Biochemist: The target is a bacterial dinitrogenase iron-molybdenum cofactor biosynthesis domain-containing protein: MKVILIGEHDKGLGTPFPASTVSGKRRRTIIADVGLNCALGNAFIFVMGGKTHPNDLTSMTAGFDVVVALGAVAENACIEQGISPTRLPHPAVRGQAQLAALRDGLGALAIRQRGGGQ

The starting nanobody, numbered sequentially along its chain, is: DVQLVESGGGLVNPGGSLRLSCAASGRLSDFLWVGWFRQAPGKEREFVVAISRNGGIVDAVSLEGRFTISRDNAKNTVYLQINSLRPEDTAVYYCASQDGRRPRNPTPESGYDYWGQGTLVTVSS

Folding the sequences together gives this model.
């Protein structure tokens, strides 16, 4: 089962979910803890002048079995391009309930990826 | 018809950094995805990171964000910055490109039409 996680943007750092950011570090830590094998991408990139530009999500998500949108902005970008993602909380949320929901959602995907009965 | 030439590989100490280059003979804007793959001794070739012609990036979660891809359309070159190098990063690194006429998943090597010869990165242990 091939999984891709779509975040909002890379804050201009040139990599999805940069480890130098709080959200990037938190997200990569959770994924490692739950053992999910996935690709990482963003709905938008920063361009000159602090503007954002939408990525081609149809191409980016092509051939993945599960597309996960992390937060409303990523979800809306997917929907606008005809993609029906699974929505999970944005990695920068501060509430313990939302963090638990993110971890639980990614954990459930990891279990399904390992064969659903392992 | 399309040529990709990697460069910048070499011997480096653990914790070090390298910047790899992939020079293309054609225009980068004609490719939907340009990706980096690597093959460690005795292992299968694996996906590292890819960049789309619009600047979208997909990377492999297992690499912990230590790999940064960028592109320079004026130089027809894609770069891979590798930070915090570990002995496990020792591999031949390949650049590959996807013809832009049909969207395909950027992570499997079967989605790529043109391949470079590879450049060797050795991280001393």
């Amino acid at each position: 089962m091939k999984v891709i996680l779509i975040g909002e943007h890379d804050k201009g750092l040139g990599t999805p979910f940069p480890a130098s950011t709080v959200s990037g570090k938190r997200r990569r830590t959770i994924i490692a803890d739950v053992g999910l094998n996935c690709a990482l991408g963003n709905a938008f990139i920063f361009v000159m002048g602090g503007k954002t530009h939408p990525n081609d999500l149809t191409s980016m998500t092509a051939g993945f079995d599960v597309v996960v949108a992390l937060g409303a902005v990523a979800e809306n970008a997917c929907i606008e391009q005809g993609i029906s993602p699974t929505r999970l909380p944005h990695p920068a949320v501060r509430g313990q309930a939302q963090l638990a929901a993110l971890r639980d959602g990614l954990g459930a995907l990891a279990i399904r990826q390992r064969g659903g009965g392992q | 018809d399309v040529q990709l030439v990697e460069s910048g590989g070499g011997l480096v100490n653990p914790g070090g950094s390298l910047r790899l280059s992939c020079a293309a003979s054609g225009r980068l804007s004609d490719f939907l995805w340009v990706g980096w793959f690597r093959q460690a001794p005795g292992k299968e070739r694996e996906f590292v990171v890819a960049i789309s012609r619009n600047g979208g990036i997909v990377d492999a979660v297992s690499l912990e964000g230590r790999f940064t891809i960028s592109r320079d359309n004026a130089k027809n070159t894609v770069y891979l910055q590798i930070n915090s190098l570990r002995p496990e990063d020792t591999a031949v690194y390949y650049c590959a490109s996807q013809d832009g006429r049909r969207p395909r998943n950027p992570t499997p090597e079967s989605g790529y039409d043109y391949w470079g010869q590879g450049t060797l990165v050795t991280v001393s242990s």

Structural biologist: Every structure and outcome here is predicted, and none rests on a binding measurement.

Biochemist: What happens when the binder's CDR2 loop changes glycine 56 to isoleucine and valine 58 to methionine?

Structural biologist: Gly56's backbone hydrogen-bonds to target Asn55, and Val58 rests against target Ile4 and Met60. This step ranks far lower, with no reliable pose. Either larger side chain may crowd the interface.

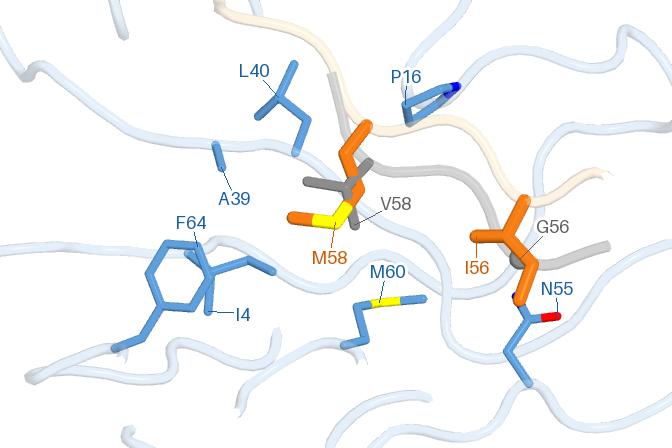
Glycine 56 to isoleucine and valine 58 to methionine (old side chains gray, new orange), near target Ile4, Asn55 and Met60 (blue). Here and below, any dashes link polar atoms that lie close in one sampled model; a bond that most other predictions lack is treated as absent in the text.

Biochemist: And glycine 56 to glutamate, with proline 106 to glycine?

Structural biologist: Gly56 bonds to target Asn55, while Pro106 in CDR3 grazes target Ser59 and Met60. Computed binding falls sharply, and placement becomes uncertain. Crowding or a floppier loop could be responsible.

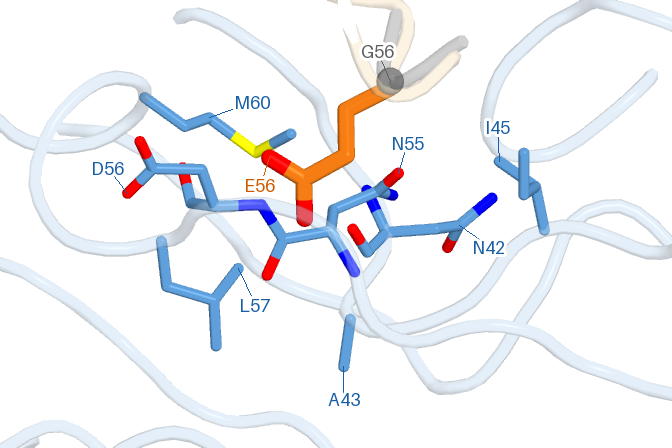
Glycine 56 to glutamate, overlaid on the earlier pose near target Asn55 and Asp56.

Biochemist: What about glycine 55 to isoleucine and valine 58 to lysine?

Structural biologist: Gly55 skims target Ile45 and Asn55; Val58 meets target Ile4 and Met60. The modelled interaction gets much weaker, without a dependable pose. Burying lysine's charge among hydrophobic residues is plausibly costly.

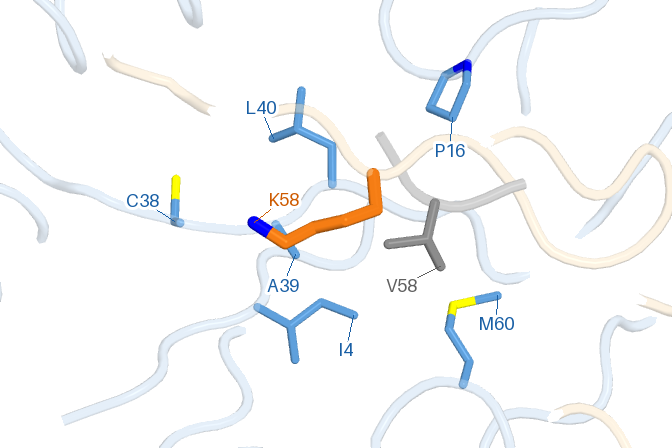
Valine 58 to lysine, near target Ile4, Leu40 and Met60.

Biochemist: Suppose CDR3 changes arginine 102 to glutamate and proline 108 to serine?

Structural biologist: Neither original residue contacts the target consistently. The design ranks far higher and replaces the start as the reference, on which steps build. Ser108 hydrogen-bonds to target Lys2, binder Asn105 switches its bond from the target's Ala62 backbone to Gly63, and binder Gly56 loses its bond. The loop may settle differently, through either mutation.

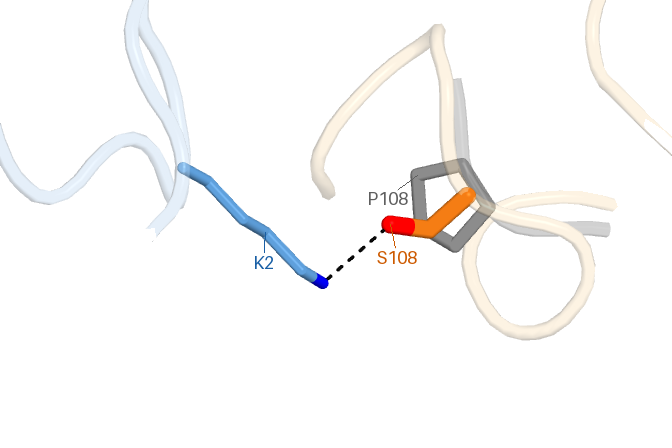
Proline 108 to serine, beside target Lys2.

Biochemist: How about tryptophan 33 to arginine and isoleucine 57 to leucine?

Structural biologist: Trp33 in CDR1 lies against target Ser59 and Met60, and Ile57 against target Gly14 and Pro16. Computed binding holds about level, so the reference stays. Arg33 hydrogen-bonds to Ser59 and Leu57 adds target Thr15, but binder Val58 leaves target Ile4. Gains and losses may cancel.

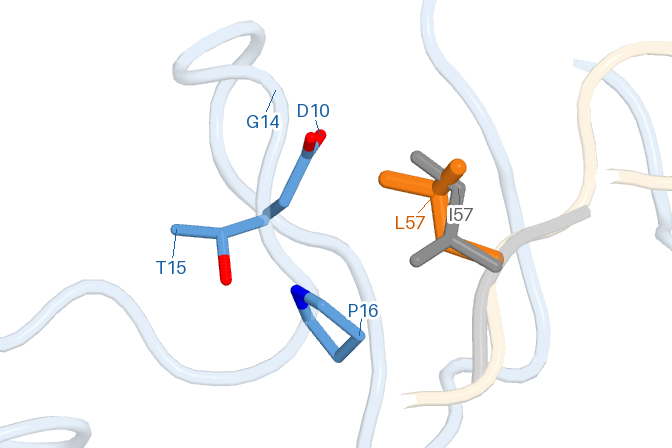
Isoleucine 57 to leucine, beside target Gly14, Thr15 and Pro16.

Biochemist: And isoleucine 57 to threonine, with arginine 104 to tyrosine?

Structural biologist: Ile57 covers target Gly14 and Pro16, while Arg104 brushes target Ala62. This ranks lower. Tyr104 remains peripheral and Thr57 makes only glancing contacts, suggesting that this target loop prefers a larger hydrophobic partner.

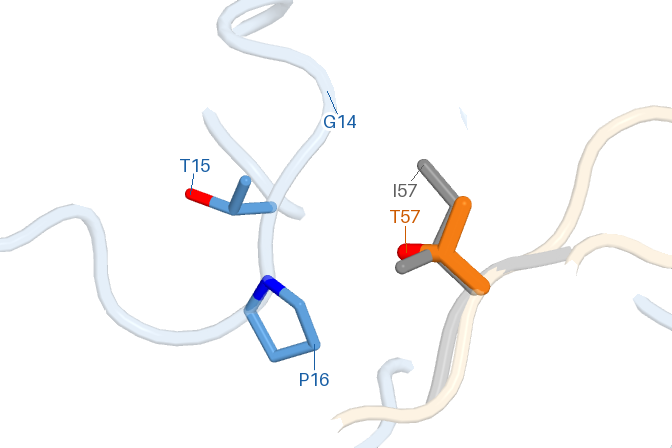
Isoleucine 57 to threonine, near target Gly14, Thr15 and Pro16.

Biochemist: What of glycine 56 to tyrosine and serine 108 to isoleucine?

Structural biologist: Gly56 now grazes target Ile45, Asn55 and Met60; Ser108 bonds to target Lys2. Computed binding drops steeply, and no convincing pose emerges. The ring may not fit, though isoleucine also removes a hydroxyl.

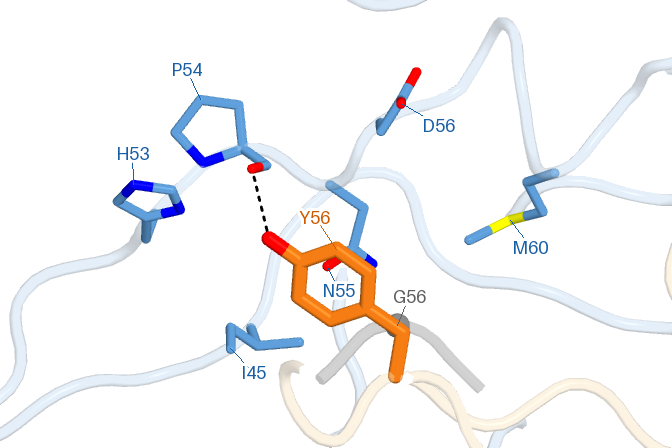
Glycine 56 to tyrosine, near target Ile45, Asn55 and Met60.

Biochemist: What follows from phenylalanine 31 to leucine and asparagine 54 to aspartate?

Structural biologist: Phe31 has no lasting target contact, and Asn54 lightly meets target Ile45 and Asp56. The modelled interaction gets stronger, making this the reference. Leu31 stays clear, Asp54 only skims Asp56, and binder Thr68 gains contact with target Thr15. These contacts leave the improvement largely unexplained.

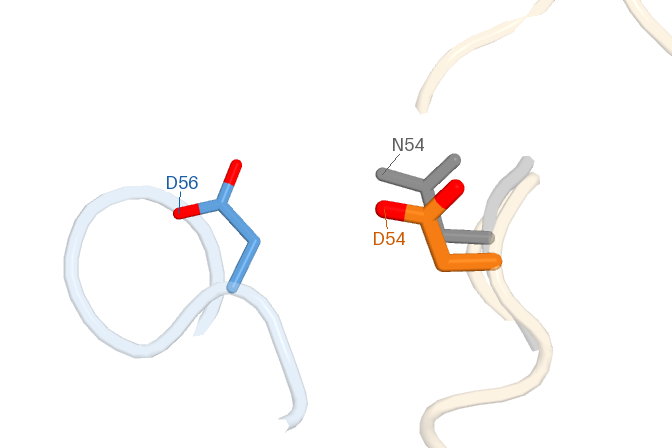
Asparagine 54 to aspartate, near target Asp56.

Biochemist: And asparagine 105 to tyrosine with threonine 107 to valine?

Structural biologist: Both original residues lean on target Phe64, and Asn105 bonds to the target's Gly63 backbone. The pair ranks far lower. Both replacements still meet Phe64, and Tyr105 reaches target Lys2, but the hydrogen bond disappears. Losing either polar side chain could matter.

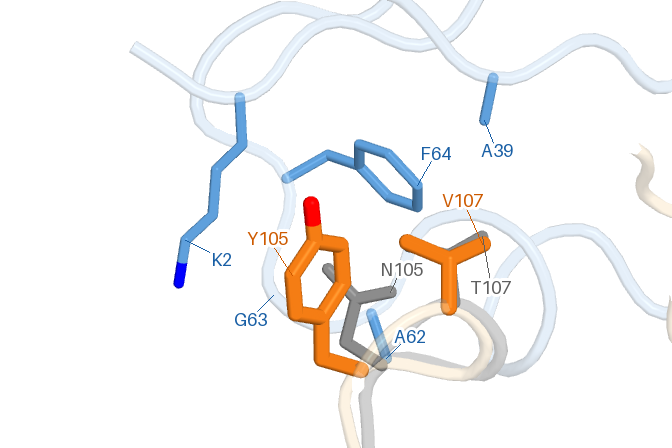
Asparagine 105 to tyrosine and threonine 107 to valine, near target Lys2, Gly63 and Phe64.

Biochemist: How do isoleucine 57 to phenylalanine and valine 58 to tryptophan fare?

Structural biologist: Ile57 sits on target Gly14 and Pro16, and Val58 on target Ile4 and Met60. Computed binding goes far down, with no trustworthy placement. The aromatic rings probably exceed the available space.

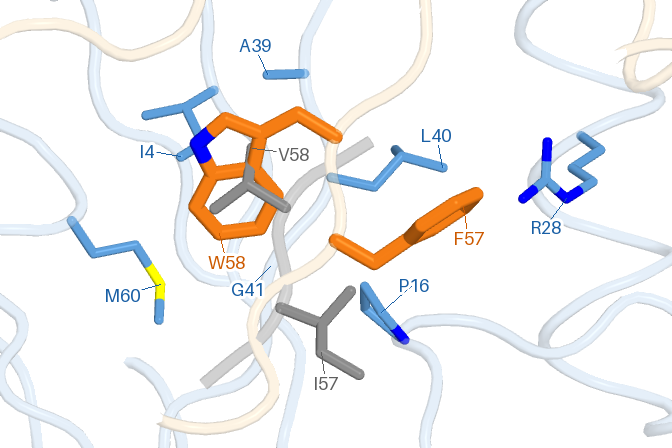
Isoleucine 57 to phenylalanine and valine 58 to tryptophan, near target Ile4, Pro16 and Met60.

Biochemist: What about serine 108 to alanine and serine 110 to aspartate?

Structural biologist: Ser108 bonds to target Lys2, whereas Ser110 has no regular partner. The ranking hardly moves, and the reference stands. Asp110 stays clear and Ala108 loses the bond, so that bond seems dispensable and may not explain the earlier gain.

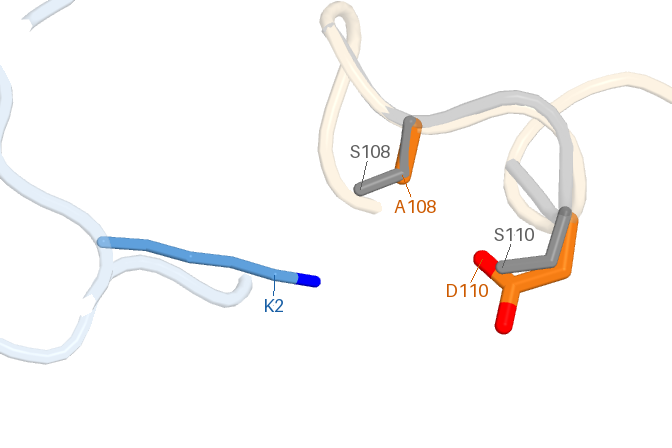
Serine 108 to alanine and serine 110 to aspartate, with target Lys2.

Biochemist: And glycine 56 to arginine, plus arginine 104 to phenylalanine?

Structural biologist: Gly56 brushes target Asn55 and Met60; Arg104 brushes target Ser59 and Ala62. The modelled interaction weakens greatly, leaving the pose unresolved. Lack of room at binder position 56 is again plausible.

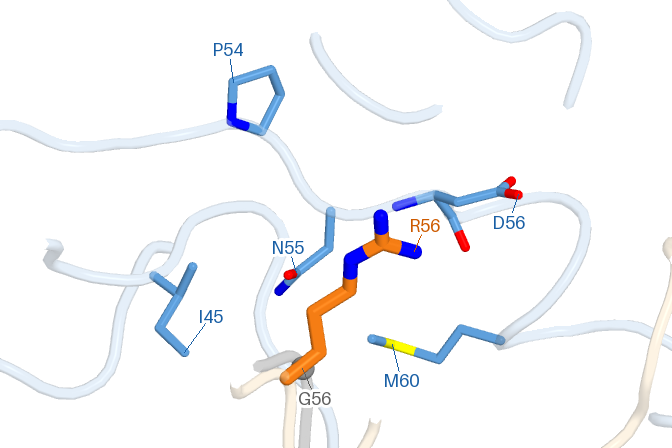
Glycine 56 to arginine, near target Asn55, Asp56 and Met60.

Biochemist: What happens with leucine 32 to tyrosine and aspartate 59 to leucine?

Structural biologist: Leu32 contacts target Ser59. Asp59 hydrogen-bonds to target Thr15, touches Pro16, forms a salt bridge with Arg28 and pairs backbones with Leu40. Computed binding goes down. Leu59 keeps only the backbone bond. New contacts, including Tyr32's hydrogen bond to target Asp56 and binder Glu64's salt bridge to target Arg27, apparently cannot compensate.

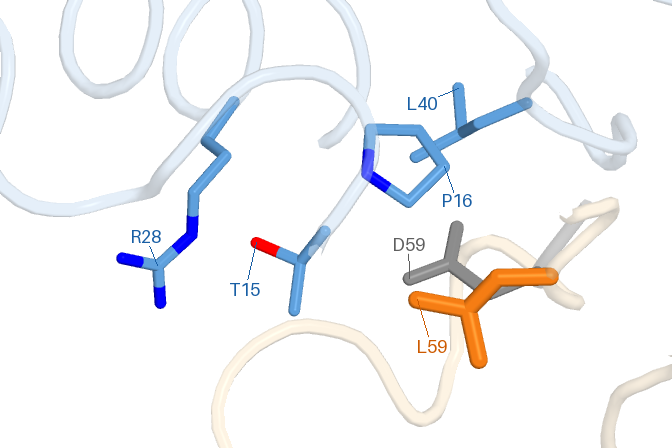
Aspartate 59 to leucine, near target Thr15, Arg28 and Leu40.

Biochemist: And aspartate 99 to glutamate with glutamate 109 to alanine?

Structural biologist: Neither CDR3 residue has a steady target partner. This step ranks higher and becomes the reference. The replacements also lack partners, so direct contacts offer no explanation; an effect on loop shape or charge is possible.

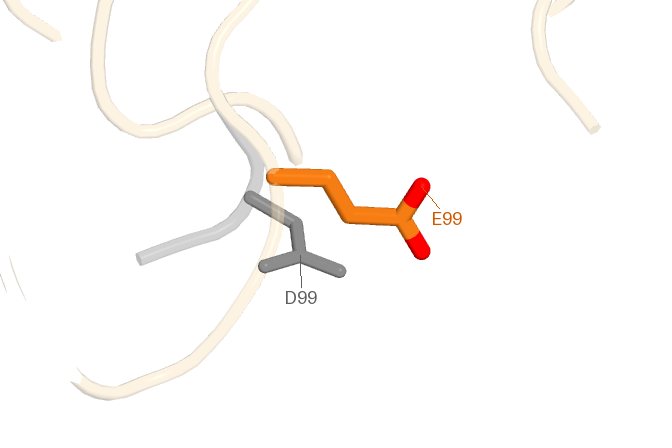
Aspartate 99 to glutamate, with no target residue close enough to draw.

Biochemist: How about leucine 32 to glutamate and glycine 56 to valine?

Structural biologist: Leu32 rests on target Ser59, and Gly56 skims target Asn55 and Met60. The design ranks far lower and cannot be placed reliably. Even valine may be too bulky, although the new charge could contribute.

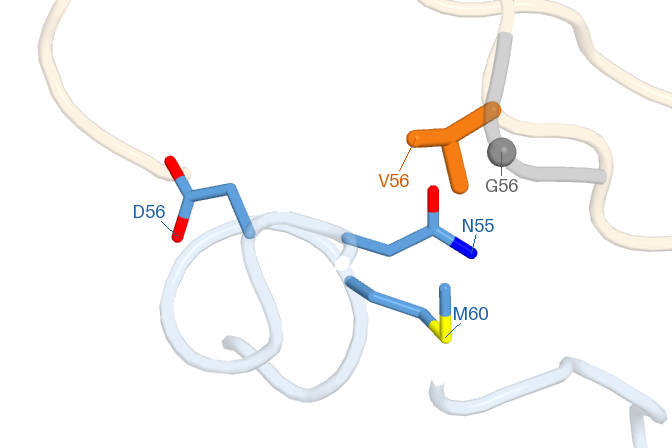
Glycine 56 to valine, near target Asn55, Asp56 and Met60.

Biochemist: What of leucine 32 to valine and aspartate 59 to proline?

Structural biologist: Leu32 meets target Ser59, while Asp59 engages target Thr15, Pro16, Arg28 and Leu40. Computed binding plunges, with no credible pose. Proline lacks both the carboxylate and the backbone NH, which probably disrupts that network.

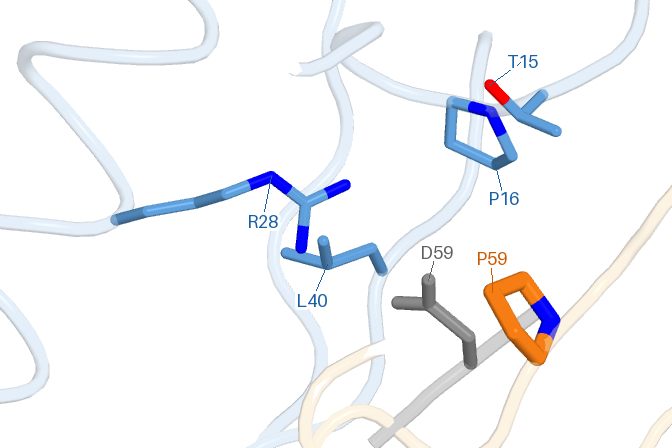
Aspartate 59 to proline, near target Thr15, Arg28 and Leu40.

Biochemist: And proline 106 to valine with threonine 107 to valine?

Structural biologist: Pro106 now presses against target Met60, and Thr107 against target Phe64. The modelled interaction gets weaker. Val107 keeps its contact, but Val106 scarcely reaches Met60. Binder Asp59 and Ile69 lose hydrogen bonds to target Thr15 and Gly14, respectively, perhaps because the binder shifts.

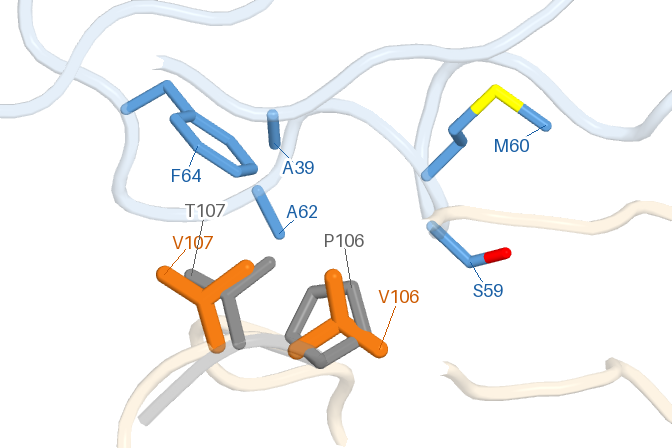
Proline 106 and threonine 107 each to valine, near target Met60 and Phe64.

Biochemist: What about valine 58 to leucine and threonine 107 to valine?

Structural biologist: Val58 contacts target Ile4 and Met60; Thr107 contacts target Phe64. This ranks far lower. Both replacements keep those partners, but binder Ile69 loses its bond to target Gly14, and binder Asn105 leaves Phe64. Leucine may push the surfaces apart, though every design with Val107 also ranks lower.

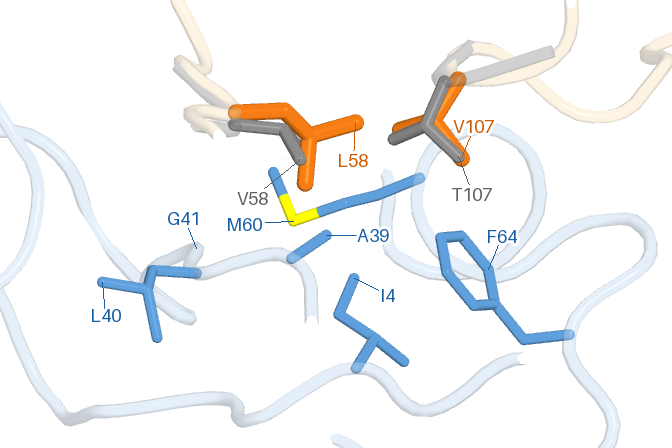
Valine 58 to leucine and threonine 107 to valine, near target Ile4, Met60 and Phe64.

Biochemist: Which design ranks highest overall?

Structural biologist: The reference carrying Leu31, Asp54, Glu99, Glu102, Ser108 and Ala109. It ranks far above the start, with a confidently predicted interface: DVQLVESGGGLVNPGGSLRLSCAASGRLSDLLWVGWFRQAPGKEREFVVAISRDGGIVDAVSLEGRFTISRDNAKNTVYLQINSLRPEDTAVYYCASQEGREPRNPTSASGYDYWGQGTLVTVSS

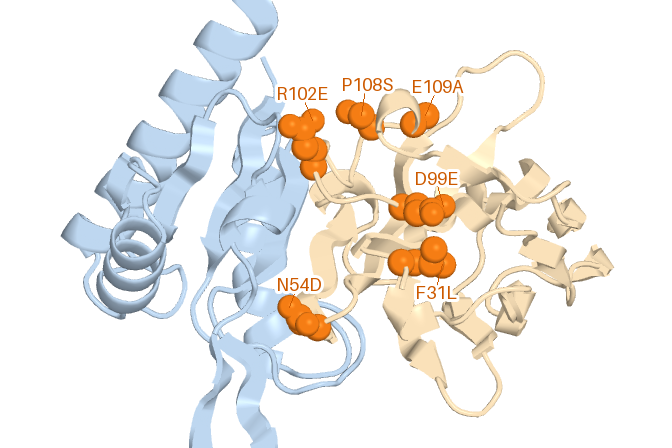
The final complex, with the target pale blue, the binder pale orange and the mutated side chains as orange spheres.

Biochemist: So what does this target want from a binder?

Structural biologist: The predictions favor keeping the core around CDR2: an aliphatic residue at 57 against target Gly14 and Pro16, compact Val58 against target Ile4 and Met60, and acidic Asp59 facing target Thr15 and Arg28. Backbone bonds join binder Asp59, Val61 and Ile69 to target Leu40, Cys38 and Gly14, respectively.

Binder Leu32 and Trp33 cover target Ser59, though arginine appears tolerable at 33. In CDR3, the favored set is polar Asn105, rigid Pro106 and small, polar Thr107, around target Met60, Gly63 and Phe64.

The predictions discourage side chains at binder position 56, extra bulk at 58, losing the carboxylate at 59 and replacing residues 105 to 107. Gains come from the interface's edge or beyond it. Since all mutations come in pairs, each single-position preference remains an inference.